Biochemist: A tryptophan sits in a helix of our target, a lipocalin-like domain-containing protein, beside a site built largely from strands and loops.

The target sequence: MDDLVDAWNLRDFTATRGDHTTQPLGDKPSGMLLYTAHGWMSALLTASPDTATGTSSAEADDGGKPRKTVKTVAYAGRWERTADGLVLHHVRYSHYAPWTGTTLQRAVRQNADELELTATGAGGYRLGMLWQRARA

The starting minibinder: MSEVEKLMEAFDFLFDEVLAENGIVYSEEEYEKKVKKFREFLEVLRDLGFDLNPNDLVMFMLLMLDDDEDVEILHKVIMKFKELQ

Computed backbone of the complex, before any changes:
């Protein structure tokens, strides 16, 4: 039985290489990741409300007006585990249409209430997403 | 030389080709603004050690670039670069 089936709240998103770290969504990101037992997933990731970077083009550019939107990434589709312990997200729906039809691979590390999903590359980058099991 | 560094060397040529292929015409001011934005982003990728794997890059581009149209353009530049490799 796969313990990923639940709802998960986003706690952090980092990109690192060695000692170099960025937080693309700021220090207080929010969002939700859903996995269902029948192989469906949905992800919504939103930036901290106070981050000035990563804001959408719909923001007012006339200096001094409050922002009305925050940076958001959303996709949904199918999920499955591989024999070697990865999770695959098969993107069927996304706010960014060209992303549809791609597959995201994530390494999984978890305990009872925390889920870390990571992607790494040969050049040394690591994308880390920390999720916490949602409580009603 | 990393893949990102090679892309940075070829960037102006590939960007101009993608613009032409898609019928996109910028004013001189907007063109220079886009080139600066994209080159600064490529520097971030270089410093983080990204390979040019489009699946991971799309997520990072969507998070770091503030305009989804910019994400689409840069995505096309990267794919054109990969075709030449």
């Amino acid at each position: 039985m796969d313990d990923l089936v639940d709802a998960w709240n986003l706690r952090d998103f980092t990109a690192t290489r060695g000692d170099h770290t960025t937080q693309p969504l700021g220090d207080k990101p929010s969002g939700m990741l859903l996995y269902t037992a029948h192989g469906w997933m949905s992800a919504l990731l939103t930036a901290s409300p106070d981050t000035a970077t990563g804001t959408s083009s719909a923001e007012a550019d006339d200096g001094g007006k409050p922002r009305k939107t925050v940076k958001t990434v959303a996709y949904a589709g199918r999920w499955e585990r591989t024999a070697d312990g990865l999770v695959l997200h098969h993107v069927r729906y996304s706010h960014y249409a060209p992303w549809t039809g791609t597959t995201l691979q994530r390494a999984v590390r978890q305990n009872a209430d925390e889920l870390e999903l990571t992607a790494t590359g040969a050049g040394g980058y690591r994308l880390g997403m920390l999720w916490q099991r949602a409580r009603a | 030389m990393s893949e990102v560094e090679k892309l940075m060397e070829a960037f102006d040529f590939l960007f101009d080709e993608v613009l032409a292929e898609n019928g996109i015409v910028y004013s001189e001011e907007e063109y220079e603004k886009k080139v600066k934005k994209f080159r600064e982003f490529l520097e971030v990728l270089r410093d983080l050690g990204f390979d040019l794997n489009p699946n991971d890059l799309v997520m990072f581009m969507l998070l770091m670039l503030d305009d989804d149209e910019d994400v689409e353009i840069l995505h096309k530049v990267i794919m054109k670069f990969k075709e030449l490799q």

Structural biologist: That is the target's W99, which meets V58, M59 and L62 on the binder's third helix. Structures and outcomes here are computed, not measured: binding changes express how a prediction model rates each variant's interface.

Biochemist: Take D47E/D51M in the binder.

Structural biologist: D47, in helix 2, hydrogen-bonds through its backbone to target R17; loop residue D51 grazes target G121, A122 and Y125. The variant ranks far worse. It has no reliable placement, and neither replacement can be singled out.

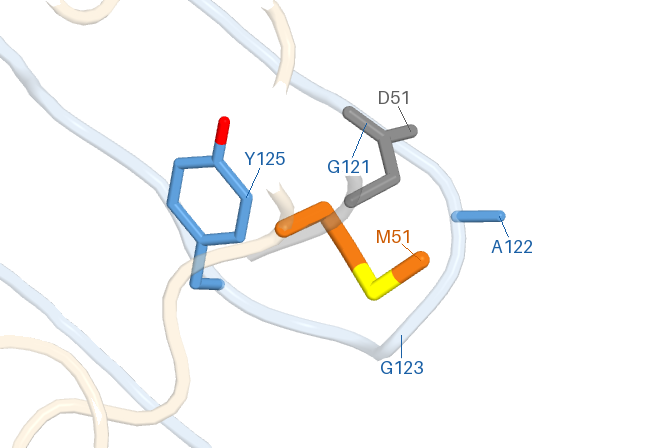
D51M near target G121, A122 and Y125, with the old side chain gray, the new one orange and target residues blue. In every panel, a dashed line is a polar contact in that particular model; the text follows the consensus of the predictions, so the two can differ.

Biochemist: And L63F/H75W?

Structural biologist: L63, in helix 3, rests against target F13, P24, L25 and V73; H75, in helix 4, hydrogen-bonds to target Y96. The predicted loss is large, leaving the binder's position uncertain. Either bigger ring might crowd the interface.

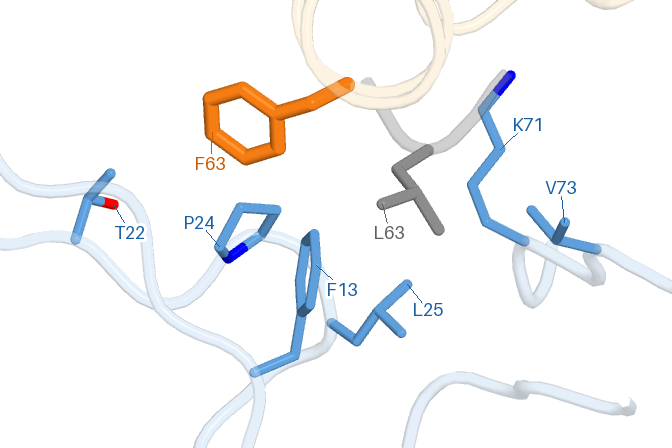
L63F among target F13, P24, L25 and V73.

Biochemist: What about D56Y/E72L?

Structural biologist: D56, in helix 3, forms a salt bridge with target R106 and a hydrogen bond with Y125. E72, in helix 4, lies against target Y96 and P98. The modelled interface deteriorates sharply, with no dependable arrangement. Losing the salt bridge is a plausible cause, though not isolated.

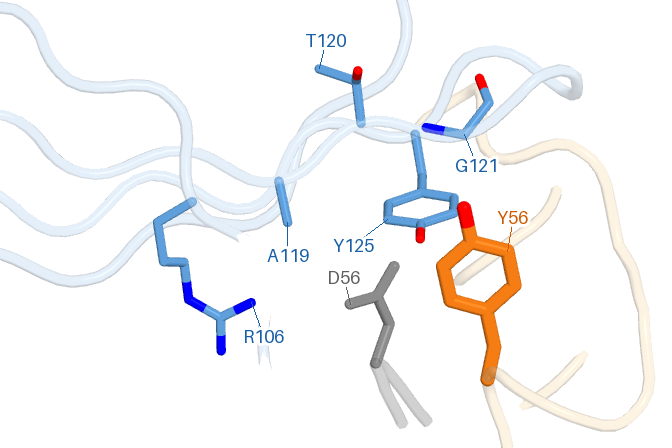
D56Y, laid onto the earlier pose, near target R106 and Y125.

Biochemist: M64Y/E72Y?

Structural biologist: M64, ending helix 3, contacts target P24, while E72 has Y96 and P98. This ranks better and becomes the running best. Y64 only brushes P24, Y72 keeps both partners, and binder D68 gains a hydrogen bond to target H95. An aromatic ring may suit that tyrosine and proline surface, but the credit belongs to the pair.

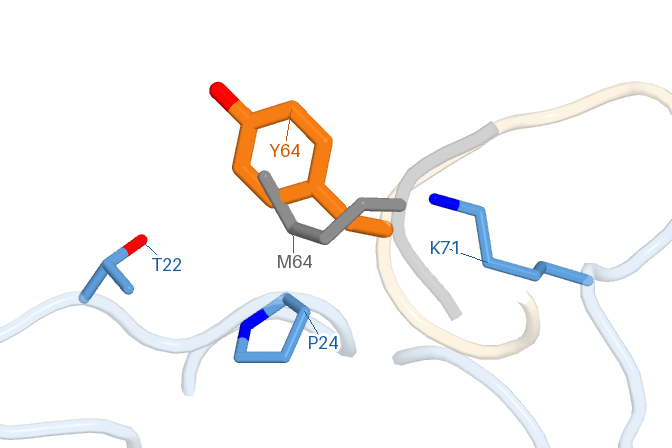
M64Y beside target T22, P24 and K71.

Biochemist: How does L48F fare?

Structural biologist: L48, in helix 2, lies against target A15, T16, H20 and T22. The ranking is essentially unchanged, so leucine stays. The ring shifts to target T22 and P24, and contacts gained and lost elsewhere may cancel.

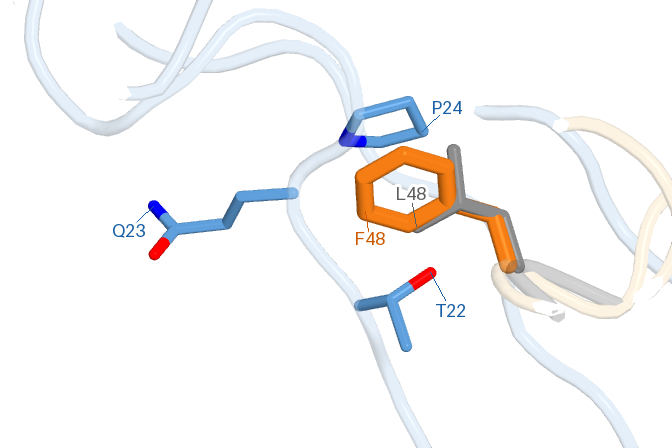
L48F near target T22 and P24, with the old binder laid onto the new pose.

Biochemist: Then G49F/F50W, in the following loop?

Structural biologist: G49 skims target R17 and G123 through Y125; F50 rests on target Y125 and L127. There is a predicted loss. F49 takes over F50's partners, W50 moves to target A122 and G123, and D68's bond to target H95 disappears. The added bulk seems to rearrange the loop unprofitably.

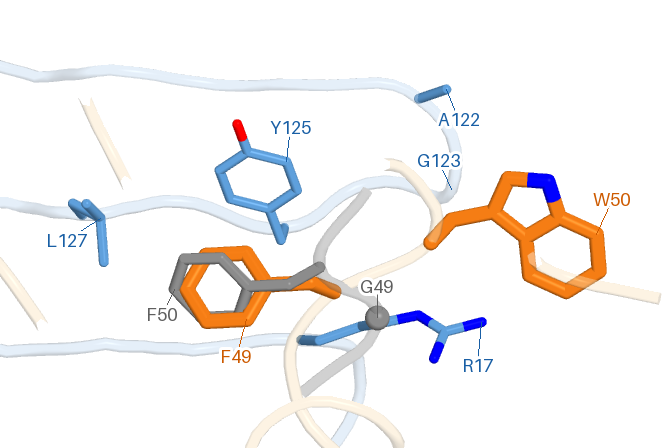
G49F/F50W near target A122, G123, Y125 and L127.

Biochemist: What does L63A do?

Structural biologist: It trims the leucine facing target F13, P24, L25 and V73. The modelled interface improves greatly, making this the running best. Alanine retains all but V73, while binder M59 now reaches target V73 and M129. A smaller side chain probably lets the helix settle more snugly.

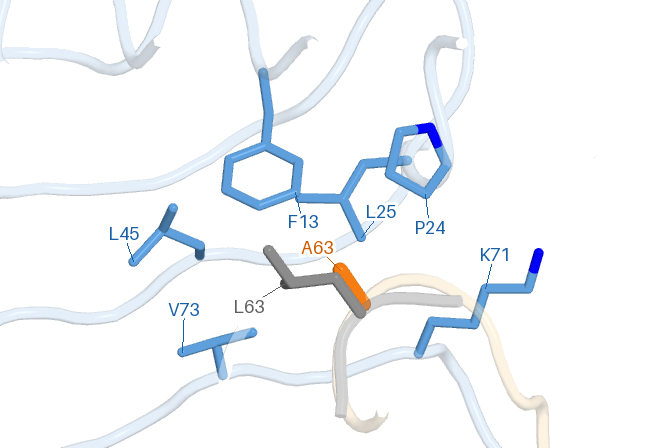
L63A among target F13, P24, L25 and V73.

Biochemist: And F60K?

Structural biologist: F60, in helix 3, covers target A15, P24 and L127. The variant ranks far worse and cannot be placed with confidence. Putting a charge on that nonpolar patch is probably costly.

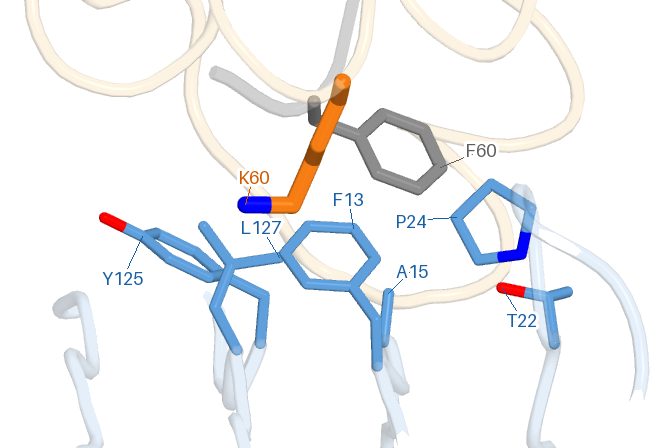
F60K, laid onto the earlier pose, near target A15, P24 and L127.

Biochemist: L52M?

Structural biologist: Loop residue L52 has no consistent contact with the target. The modelled interface holds level, and leucine stays. Methionine finds no steady partner either, which may explain the indifference.

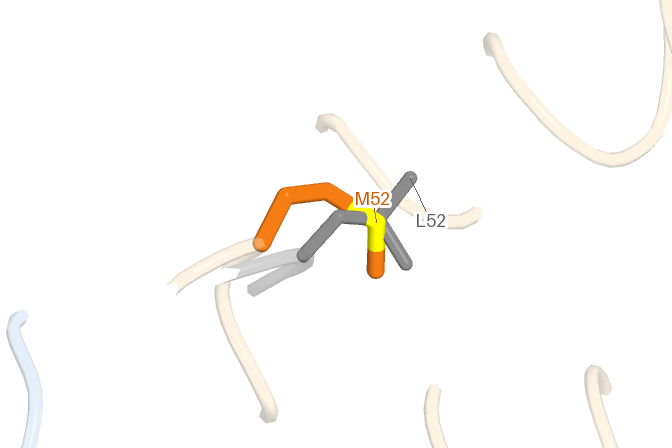
L52M, with no target residue close enough to draw.

Biochemist: What about F60Y?

Structural biologist: Again we start from phenylalanine on target A15, P24 and L127. It ranks about the same, so F60 remains. Tyrosine keeps A15 and P24, trading L127 for a hydrogen bond to target T22. Preserving the ring appears to be what matters.

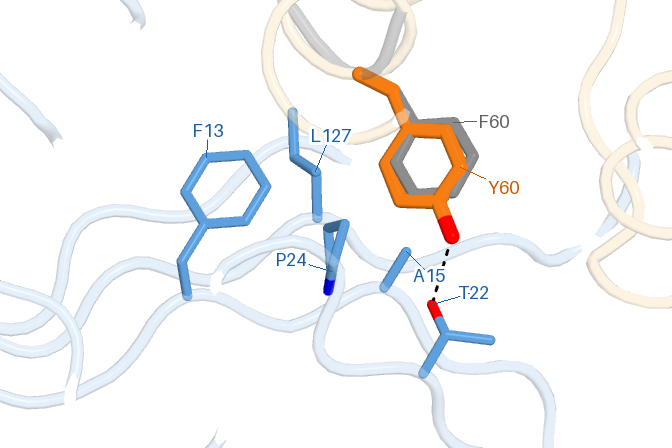
F60Y near target A15, T22, P24 and L127.

Biochemist: And L65I?

Structural biologist: L65, in the loop after helix 3, just brushes target K71. The prediction hardly moves, and the running best stands. I65 gains a backbone hydrogen bond to K71 while binder Y64 loses one, so contacts seem merely redistributed.

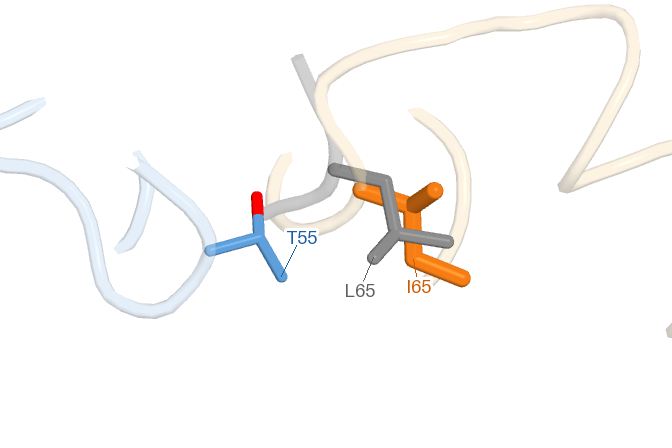
L65I near target T55.

Biochemist: D51K?

Structural biologist: D51 lightly touches target A122 and Y125. The predicted loss is large. Lysine rests against A122, which explains little; reversing the charge may disturb the binder's loop or its electrostatic fit to the target.

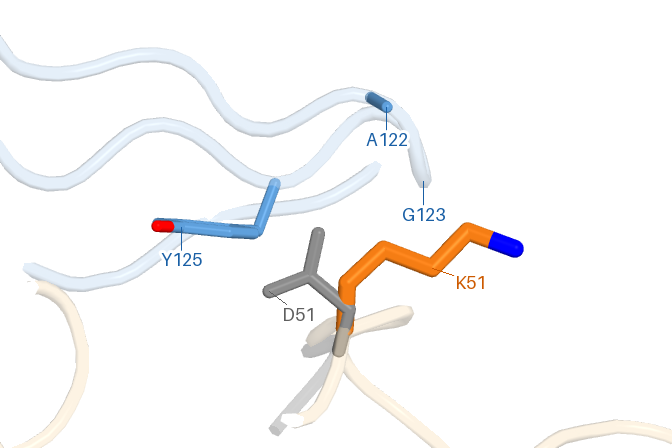
D51K beside target A122, G123 and Y125.

Biochemist: How about M59E?

Structural biologist: M59 nestles among target F13, V73, Y75, W99 and M129. The modelled interface deteriorates drastically, and no trustworthy complex emerges. Burying a carboxylate in this hydrophobic pocket would strip its water with little compensation.

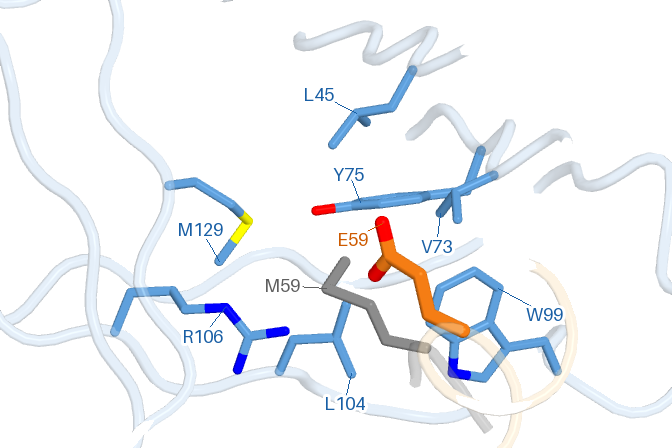
M59E, laid onto the earlier pose, among target V73, Y75, W99 and M129.

Biochemist: D67L?

Structural biologist: Loop residue D67 only grazes target T69. The variant ranks far worse, without a reliable pose. So faint a contact cannot explain that; perhaps aspartate supports the binder's turn into helix 4.

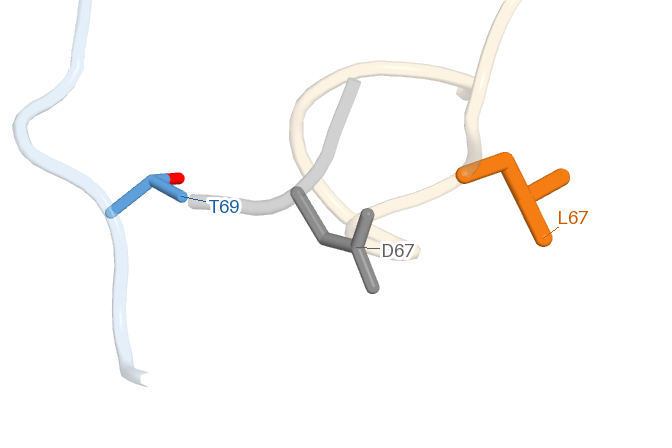
D67L, laid onto the earlier pose, near target T69.

Biochemist: What happens with A63S?

Structural biologist: A63 sits against target F13, P24 and L25. This ranks worse. Serine keeps those neighbours and makes a backbone hydrogen bond to target K71, but its hydroxyl probably suits the nonpolar surroundings poorly.

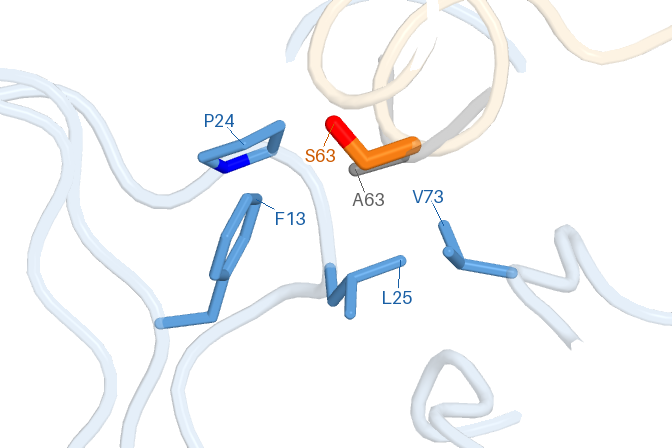
A63S among target F13, P24, L25 and V73.

Biochemist: And D56E?

Structural biologist: D56 pairs with target R106, hydrogen-bonds to Y125 and touches L127. There is a predicted gain, and this becomes the running best. Glutamate keeps the salt bridge but now lies against target L104 and hydrogen-bonds to the Q105 backbone. Binder N55 gains contacts with target W99 and T102. The extra methylene apparently brings that strand within reach while preserving the charge.

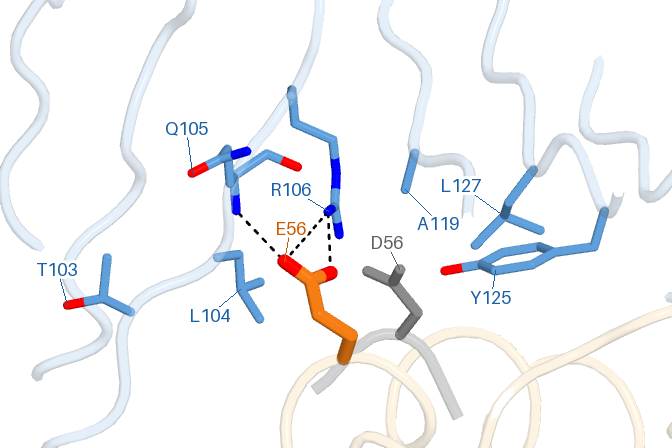
D56E near target L104, Q105, R106 and Y125.

Biochemist: L62Y?

Structural biologist: L62 fits between target V73, Y96 and W99. The predicted loss is severe, with the binder's placement unresolved. A long, rigid ring is probably too much for that space.

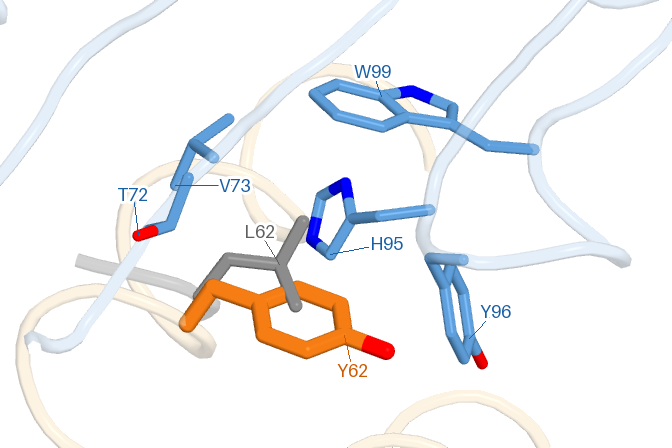
L62Y among target V73, Y96 and W99.

Biochemist: What of G49M/L65W?

Structural biologist: Both loop residues make glancing contacts, G49 around target R17 and G123, L65 with target K71. The pair ranks far worse. M49 leans on R17 and G123, W65 still just skims K71, and binder A63 and Y64 lose their backbone bonds to K71. Either replacement might distort its loop.

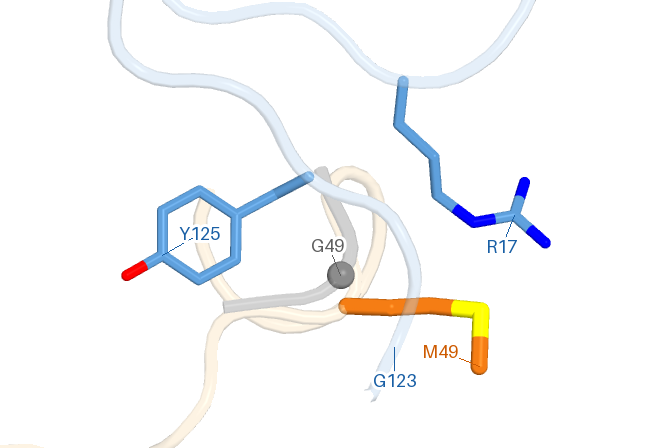
G49M near target R17, G123 and Y125.

Biochemist: And L48Q?

Structural biologist: L48 rests on target A15, T16 and H20. The modelled interface deteriorates markedly. Glutamine only brushes these residues, and binder F50, F60 and A63 each lose a contact. Since phenylalanine is tolerated, the position seems to need a hydrophobic side chain.

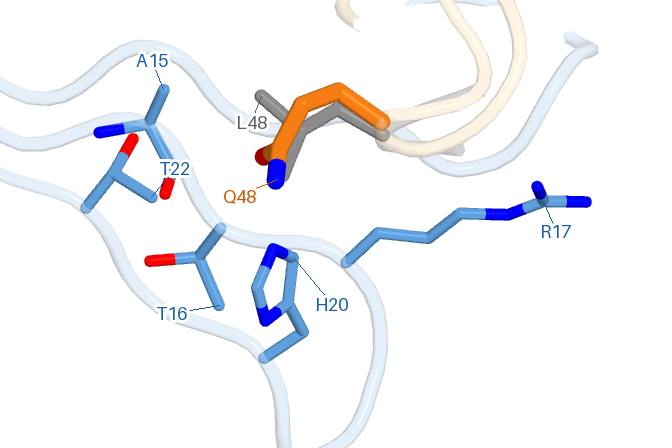
L48Q near target A15, T16, R17 and H20.

Biochemist: Which design comes out on top?

Structural biologist: The one carrying D56E/L63A/M64Y/E72Y. It ranks far better than the start, with a confidently predicted interface.

Its sequence: MSEVEKLMEAFDFLFDEVLAENGIVYSEEEYEKKVKKFREFLEVLRDLGFDLNPNELVMFMLAYLDDDEDVYILHKVIMKFKELQ

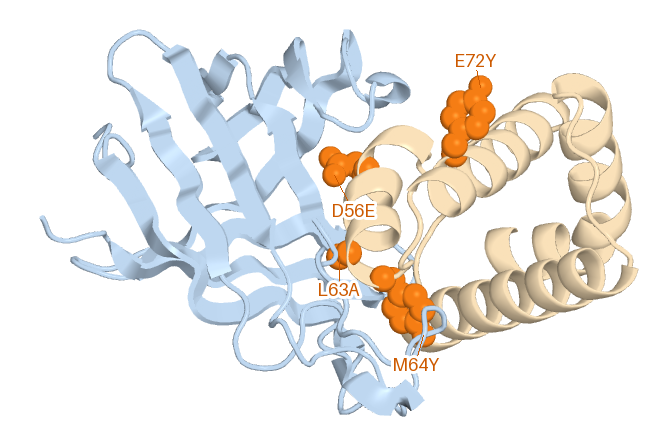
The final complex, target pale blue and binder pale orange, with side chains that differ from the start as orange spheres.

Biochemist: So what does this target want from a binder?

Structural biologist: The predictions favor a closely fitted, largely nonpolar helix 3: methionine at 59 and leucine at 62 against target W99 and V73, an aromatic ring at 60 over target A15 and P24, and a small alanine at 63. At the edges, they favor glutamate at 56 for target R106, a hydrophobic residue at 48, and tyrosines at 64 and 72, supported only as a pair. They disfavor charge at 59 or 60, polarity at 48 or 63, and tyrosine at 62. In the binder's loops, they favor avoiding added bulk around 49 and keeping D51 and D67, however faintly those touch the target.